# A minibinder for the DinB family protein from Reinekea

Target sequence: MKTLCYANNDVLDQLALLIELTRPVYRETAEGAQASIGQHVRHILDHYRAVKTGIEENCIDYNRRHRNSPVEHCPESALETINELKHWLSTGAFTNNDIAVISEICLNTTQSERLHSNLSRELLYLINHSIHHMAYSSVLAKQLNINLPAHIGLAPGTRTHLRHQSEELTHA

Starting binder: SRERIARRVRRFIEDGNLEELARFIYSSDVAGNVEALDLVAEEIAAALRSASSEDRPKYLAPLEEVLRLI

Here is the predicted structure of the unmutated complex.
Amino acid sequence: MKTLCYANNDVLDQLALLIELTRPVYRETAEGAQASIGQHVRHILDHYRAVKTGIEENCIDYNRRHRNSPVEHCPESALETINELKHWLSTGAFTNNDIAVISEICLNTTQSERLHSNLSRELLYLINHSIHHMAYSSVLAKQLNINLPAHIGLAPGTRTHLRHQSEELTHA
Amino acid sequence: SRERIARRVRRFIEDGNLEELARFIYSSDVAGNVEALDLVAEEIAAALRSASSEDRPKYLAPLEEVLRLI
């Protein structure tokens, strides 16, 4: 459990760096994109807040929106939210309890479903979800003439190293 | 294997086959498979980082669709 919390803190550190480096274009929508970097940051942080709130309620609702948060418009607000979440991850007592997840209704227009999960699986999902949105945000930044460090949008860990070693042995 | 999915995505992008890429993203082999969605997202993002600024906008929407499914 602590390993997943540490990995999520590393993800949030990467997100903070992304925000700092993209301040000049944070609210801009690149050609061909539907959302700004700020909107992707808000989307990531909404997912973290959904898990934090969902632990108390034993049900995570990833569709919850934070209308009053200026996160998608204001880098300072996003950084403040990150600091609060890092504090939560560092000071929380996390046990791998079963937890319900409310599924997205737009893919199934007839019913909403309550999925069965556990906290470890949802913490791992936060890492994966955030990494993909940061990888996309690095592409948006590049389209807006900002090159982010290469490590932003890569999963914590070394799967790239394992894949690279395997490919060297096969020499295709 | 996962390498086969990655190669298909790279091929669609290299050939400019936006319609086929979109169909592949929504296929049962990808849309309902978390590991496949991860691989597709990674491959599109990697290709777009190396793409020219002229070509990059053409493939942003497919990547946004994969993110929506994740």

All structures and binding outcomes here come from computation, not measurement.

## Helix 4 and the target loop

Trial 1. Does Leu60Asn improve binding? In the starting binder, our template, Leu60 rests against the target's Gly32, Ala33, Tyr136 and Leu140.

Prediction: No, it binds far worse. No reliable bound structure emerges. A polar amide probably suits this largely nonpolar patch poorly.

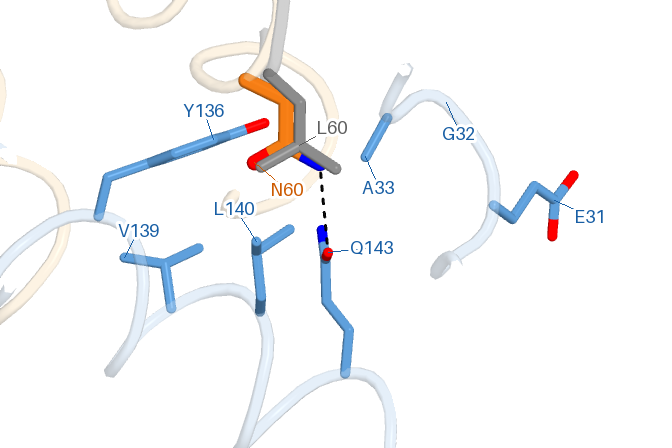
Leu60Asn near target Gly32, Ala33, Tyr136 and Leu140, with the old side chain gray, the new one orange and target residues blue. Here and below, any dashes link polar atoms that lie close in one sampled model; the text counts only contacts that most of the models share.

Trial 2. How does Glu64Tyr affect the favourability of binding? Glu64 touches target Ala33, Gln34 and Tyr136, hydrogen bonding to Tyr136 and the Gln34 backbone.

Prediction: It goes down. Tyrosine meets target Gln34, Ala35, His40 and Tyr136 but makes neither hydrogen bond, and binder Asp38 loses its bond to target Asn128. The ring may be too bulky here.

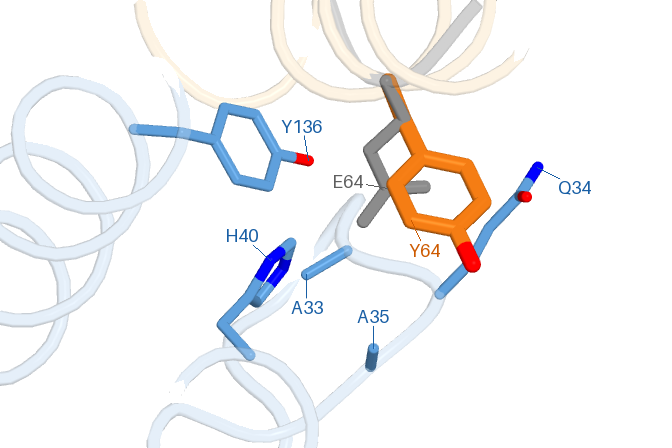
Glu64Tyr beside target Gln34, Ala35, His40 and Tyr136.

## Along helix 3

Trial 3. Would you expect Leu39Asp to help the binder engage? Leu39 has no lasting contact with the target.

Prediction: No, it should hinder engagement. Aspartate makes no lasting contact either, although binder Asp38 gains a salt bridge to target Arg163. The contacts do not explain the decline.

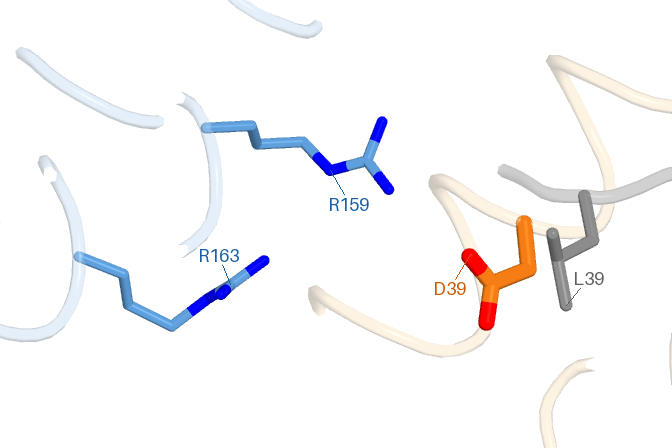
Leu39Asp with target Arg159 and Arg163.

Trial 4. With Glu35Asp and Ala45Phe, should the binder improve? Glu35 has no regular target contact, and Ala45 only grazes target Ala135 and Val139.

Prediction: Yes, improvement is expected, and both changes enter the template. Asp35 remains uninvolved, while Phe45 lies against target Ala135, Tyr136 and Val139. Covering that nonpolar surface plausibly helps, though neither change is tried alone.

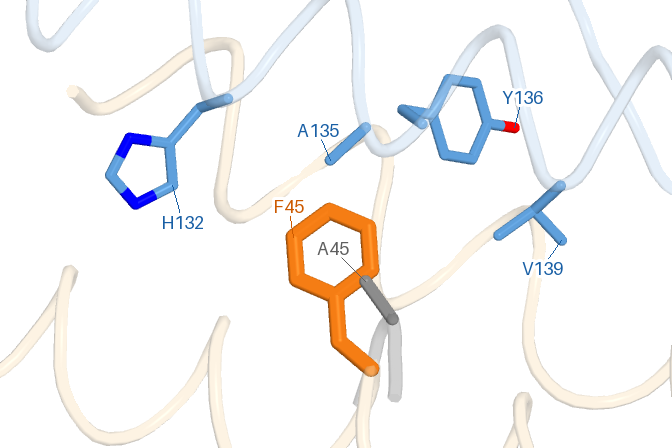
Ala45Phe beside target Ala135, Tyr136 and Val139.

## Around target Tyr136

Trial 5. Do Arg2Ala and Glu64Arg improve binding? Arg2, in helix 1, has no steady partner on the target. Glu64 now touches target Gln34, His40 and Tyr136 and hydrogen bonds to the Gln34 backbone.

Prediction: No, it binds far worse, with no dependable placement on the target. A long, positive arginine may fit badly beside His40, but Arg2Ala could also contribute.

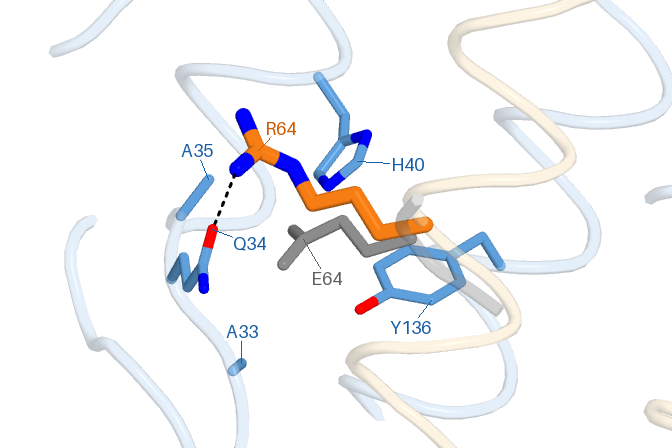
Glu64Arg near target Gln34, His40 and Tyr136.

Trial 6. How does Leu63Phe affect the favourability of binding? Leu63, in helix 4, leans on target Tyr136.

Prediction: It goes up, and Phe63 joins the template. The ring reaches target Ala135 as well as Tyr136, while binder Phe45 trades target Tyr136 for Leu154. The larger side chain probably fills the space along this target helix more fully.

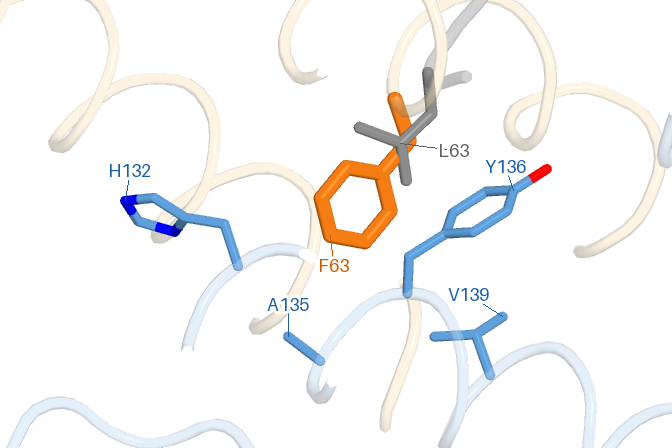
Leu63Phe beside target Ala135 and Tyr136.

## The C-terminus and target His132

Trial 7. Would you expect Ile70Val to help engagement? Ile70, the binder's terminal residue, touches target His129 and His132, and its backbone hydrogen bonds to Tyr125.

Prediction: No, it should hinder engagement greatly. Valine only brushes His132 and loses the Tyr125 bond. Isoleucine's extra carbon may help seat the chain end.

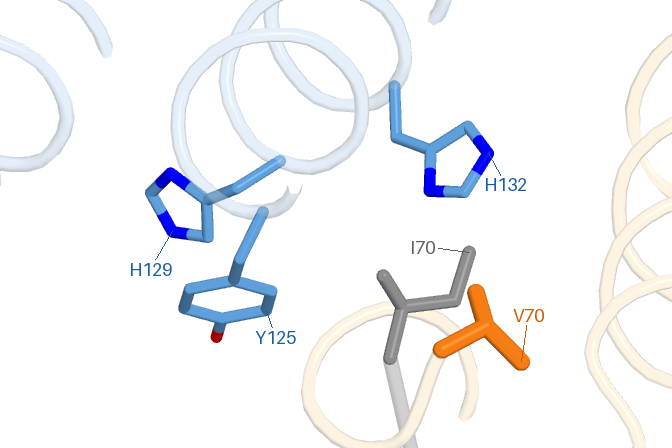
Ile70Val with target Tyr125, His129 and His132.

Trial 8. With Phe63Leu and Ile70Thr, should the binder improve? Phe63 contacts target Ala135 and Tyr136, while Ile70 contacts Tyr125, His129 and His132.

Prediction: No, expect a decline. Leu63 gives up Ala135, and Thr70 loses both histidines. Trial 6 suggests that removing Phe63 is itself costly, so threonine's share is unclear. Unlike valine, threonine keeps the backbone bond to Tyr125, perhaps explaining the smaller setback.

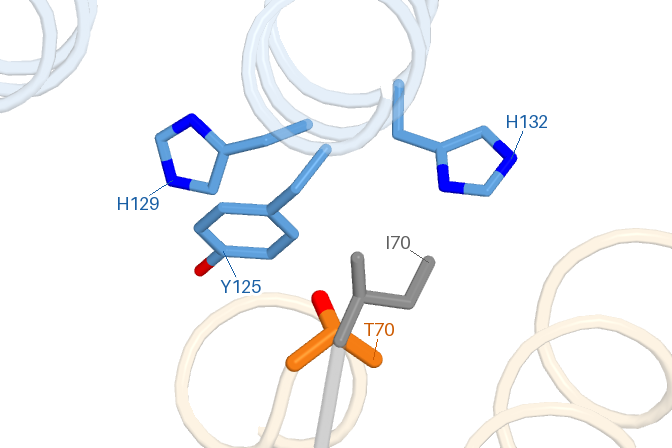
Ile70Thr with target Tyr125, His129 and His132.

Trial 9. Does Leu67Tyr improve binding? Leu67, late in helix 4, nestles among target His132, His133 and Tyr136.

Prediction: No, it binds far worse, and the modelled complex is uncertain. The space among these rings may be too tight for tyrosine.

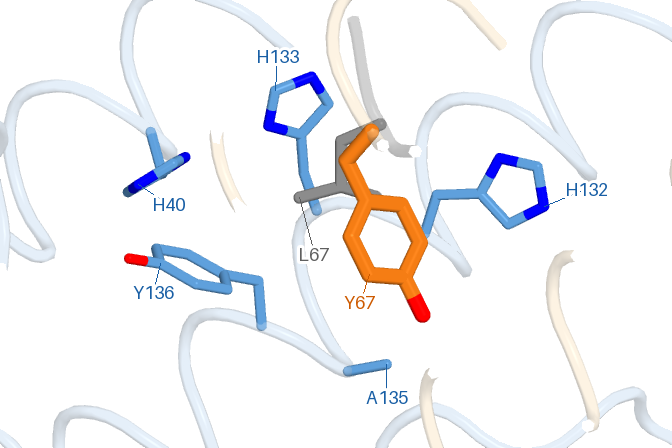
Leu67Tyr near target His132, His133 and Tyr136.

Trial 10. How does Leu67Arg affect the favourability of binding? It replaces the same leucine, between target His132, His133 and Tyr136.

Prediction: It goes down sharply, again without a trustworthy complex. Burying a charge is costly, and together the two trials suggest this site prefers a compact, nonpolar side chain.

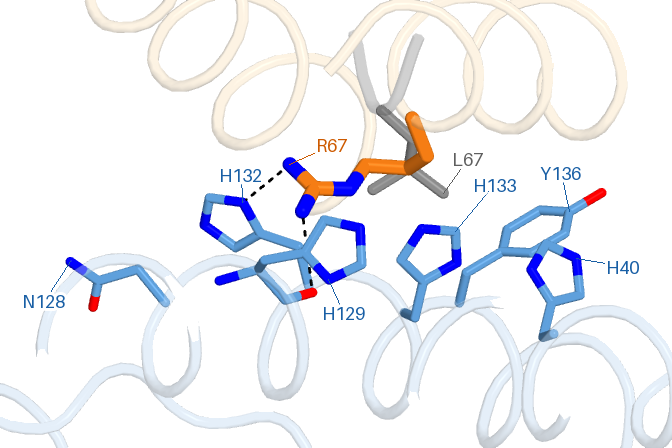
Leu67Arg near target His132, His133 and Tyr136.

## Along the target helix to Gln143

Trial 11. Would you expect Ala41Pro and Arg56Trp to help engagement? Ala41, in helix 3, touches target His132. Arg56, in helix 4, lies along target Val139 and Lys142, close to the lysine's like charge, and hydrogen bonds to Gln143.

Prediction: No, they should hinder it greatly. No convincing binding arrangement appears. Proline could distort helix 3, and tryptophan could disrupt the Gln143 bond; their effects cannot be separated.

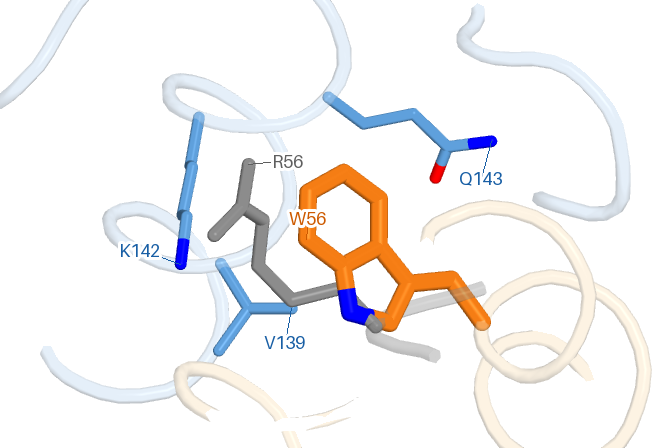
Arg56Trp near target Val139, Lys142 and Gln143.

Trial 12. With Glu64His, should the binder improve? In the current template, Glu64 touches only target Tyr136.

Prediction: Yes, improvement is expected, and His64 is carried forward. It contacts target His40 and Tyr136, and binder Leu60 regains a backbone hydrogen bond to Tyr136. Tyrosine reaches both residues too, so the advantage may lie in histidine's smaller ring, which is also shorter than arginine and usually uncharged.

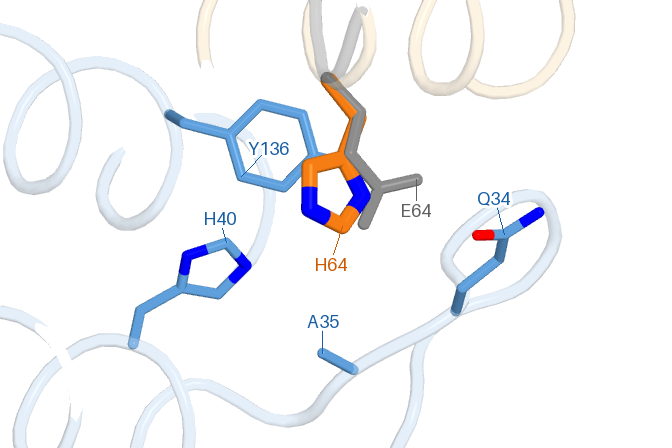
Glu64His beside target His40 and Tyr136.

Trial 13. Does Arg56Tyr improve binding? Arg56 runs along target Val139, Lys142 and Gln143, hydrogen bonding to Gln143 despite the nearby positive lysine.

Prediction: No, it binds worse. Tyrosine touches the same residues but bonds to Lys142 instead, and binder Pro57 loses contact with Gln143. Holding Gln143 seems to matter more than relieving the charge repulsion.

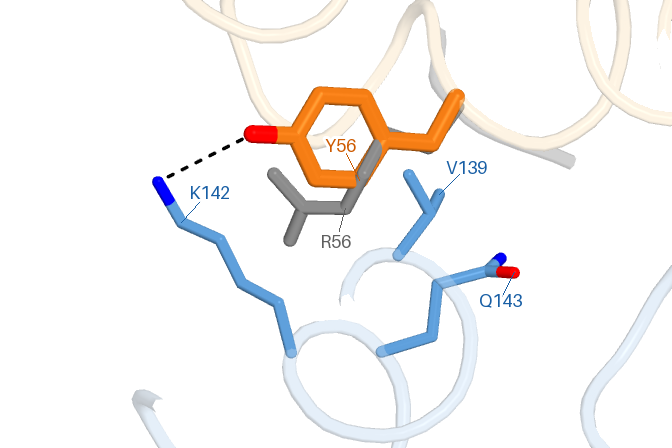
Arg56Tyr beside target Val139, Lys142 and Gln143.

## The interface leucines

Trial 14. How do Leu60Met and Leu67His affect the favourability of binding? Leu60 contacts target Gly32, Ala33, Tyr136, Val139 and Leu140, with a backbone bond to Tyr136. Leu67 sits among target His132, His133 and Tyr136.

Prediction: It goes down sharply, leaving the binder's position unresolved. Histidine's polar ring may suit position 67 as poorly as tyrosine and arginine do, but flexible Met60 could share responsibility.

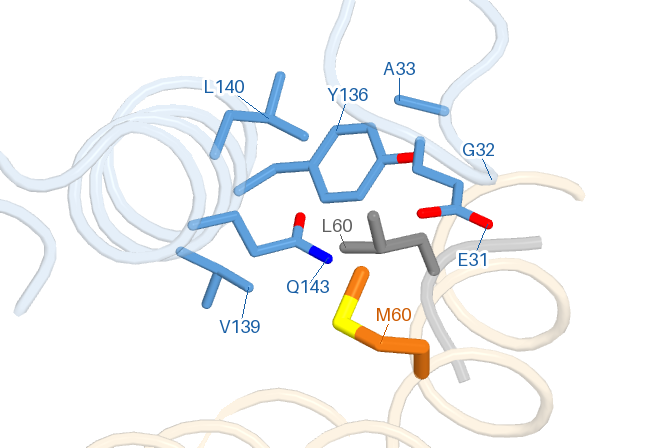
Leu60Met near target Gly32, Ala33, Tyr136, Val139 and Leu140.

Trial 15. Would you expect Leu48Arg to help engagement? Leu48, in helix 3, rests on target Val139.

Prediction: No, it should hinder engagement greatly. No credible complex results, probably because a charged group is a poor partner for nonpolar valine.

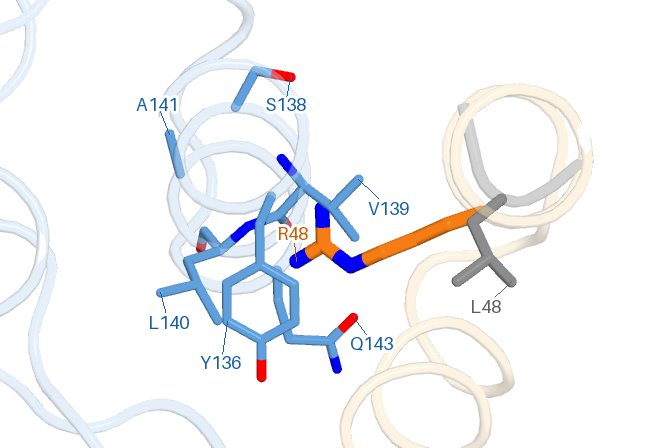
Leu48Arg, overlaid on the earlier design's pose, near target Tyr136, Val139 and Leu140.

## Helix 3 and the following loop

Trial 16. With Ala41Phe and Ser53Lys, should the binder improve? Ala41 touches target His132, and the backbone of loop residue Ser53 hydrogen bonds to target Gln143.

Prediction: Yes, improvement is expected, and both changes are kept. Phe41 spans target His132 and Ala135. Lys53 retains the backbone bond, lies against Gln143 and adds a hydrogen bond to target Asn145. Either the broader nonpolar cover or the longer polar reach could account for the gain.

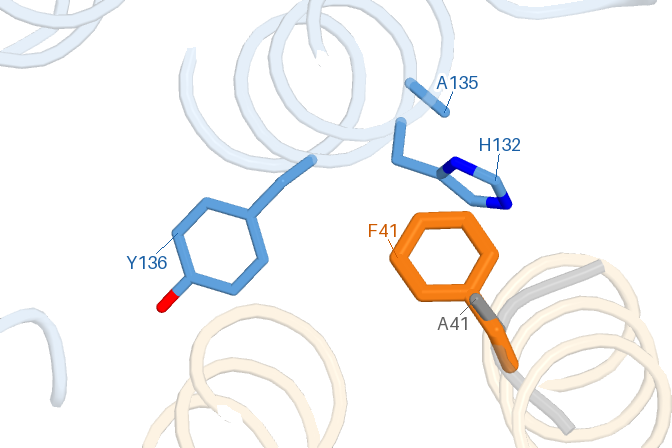
Ala41Phe beside target His132, Ala135 and Tyr136.

## What this target wants

The best design carries Glu35Asp, Ala41Phe, Ala45Phe, Ser53Lys, Leu63Phe and Glu64His. It is predicted to bind far better than the starting binder, through a confidently modelled interface.

Final binder: SRERIARRVRRFIEDGNLEELARFIYSSDVAGNVDALDLVFEEIFAALRSASKEDRPKYLAPFHEVLRLI

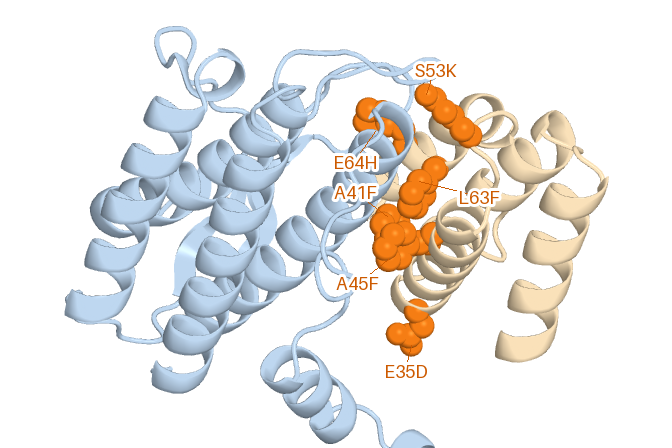
The final complex, with the target pale blue, the binder pale orange and side chains that differ from the start as orange spheres.

The predictions favor nonpolar cover from binder helices 3 and 4 over target His132, Ala135, Tyr136, Val139 and Leu140. Phenylalanine suits binder position 63 and appears to suit 41 and 45, although those two arrive alongside other changes. Leucine is preferred at 48, 60 and 67, and isoleucine at 70.

At the edges, they favor a small histidine ring at binder position 64, against target His40 and Tyr136, and arginine at 56, bonding to target Gln143. Lysine at 53 may help by reaching target Asn145.

They argue against polar or charged replacements for the interface leucines, a shorter side chain at 70, tyrosine at 56, 64 or 67, and aspartate at 39. Proline at 41, tryptophan at 56 and arginine at 64 are also suspect, though each is tried only in combination.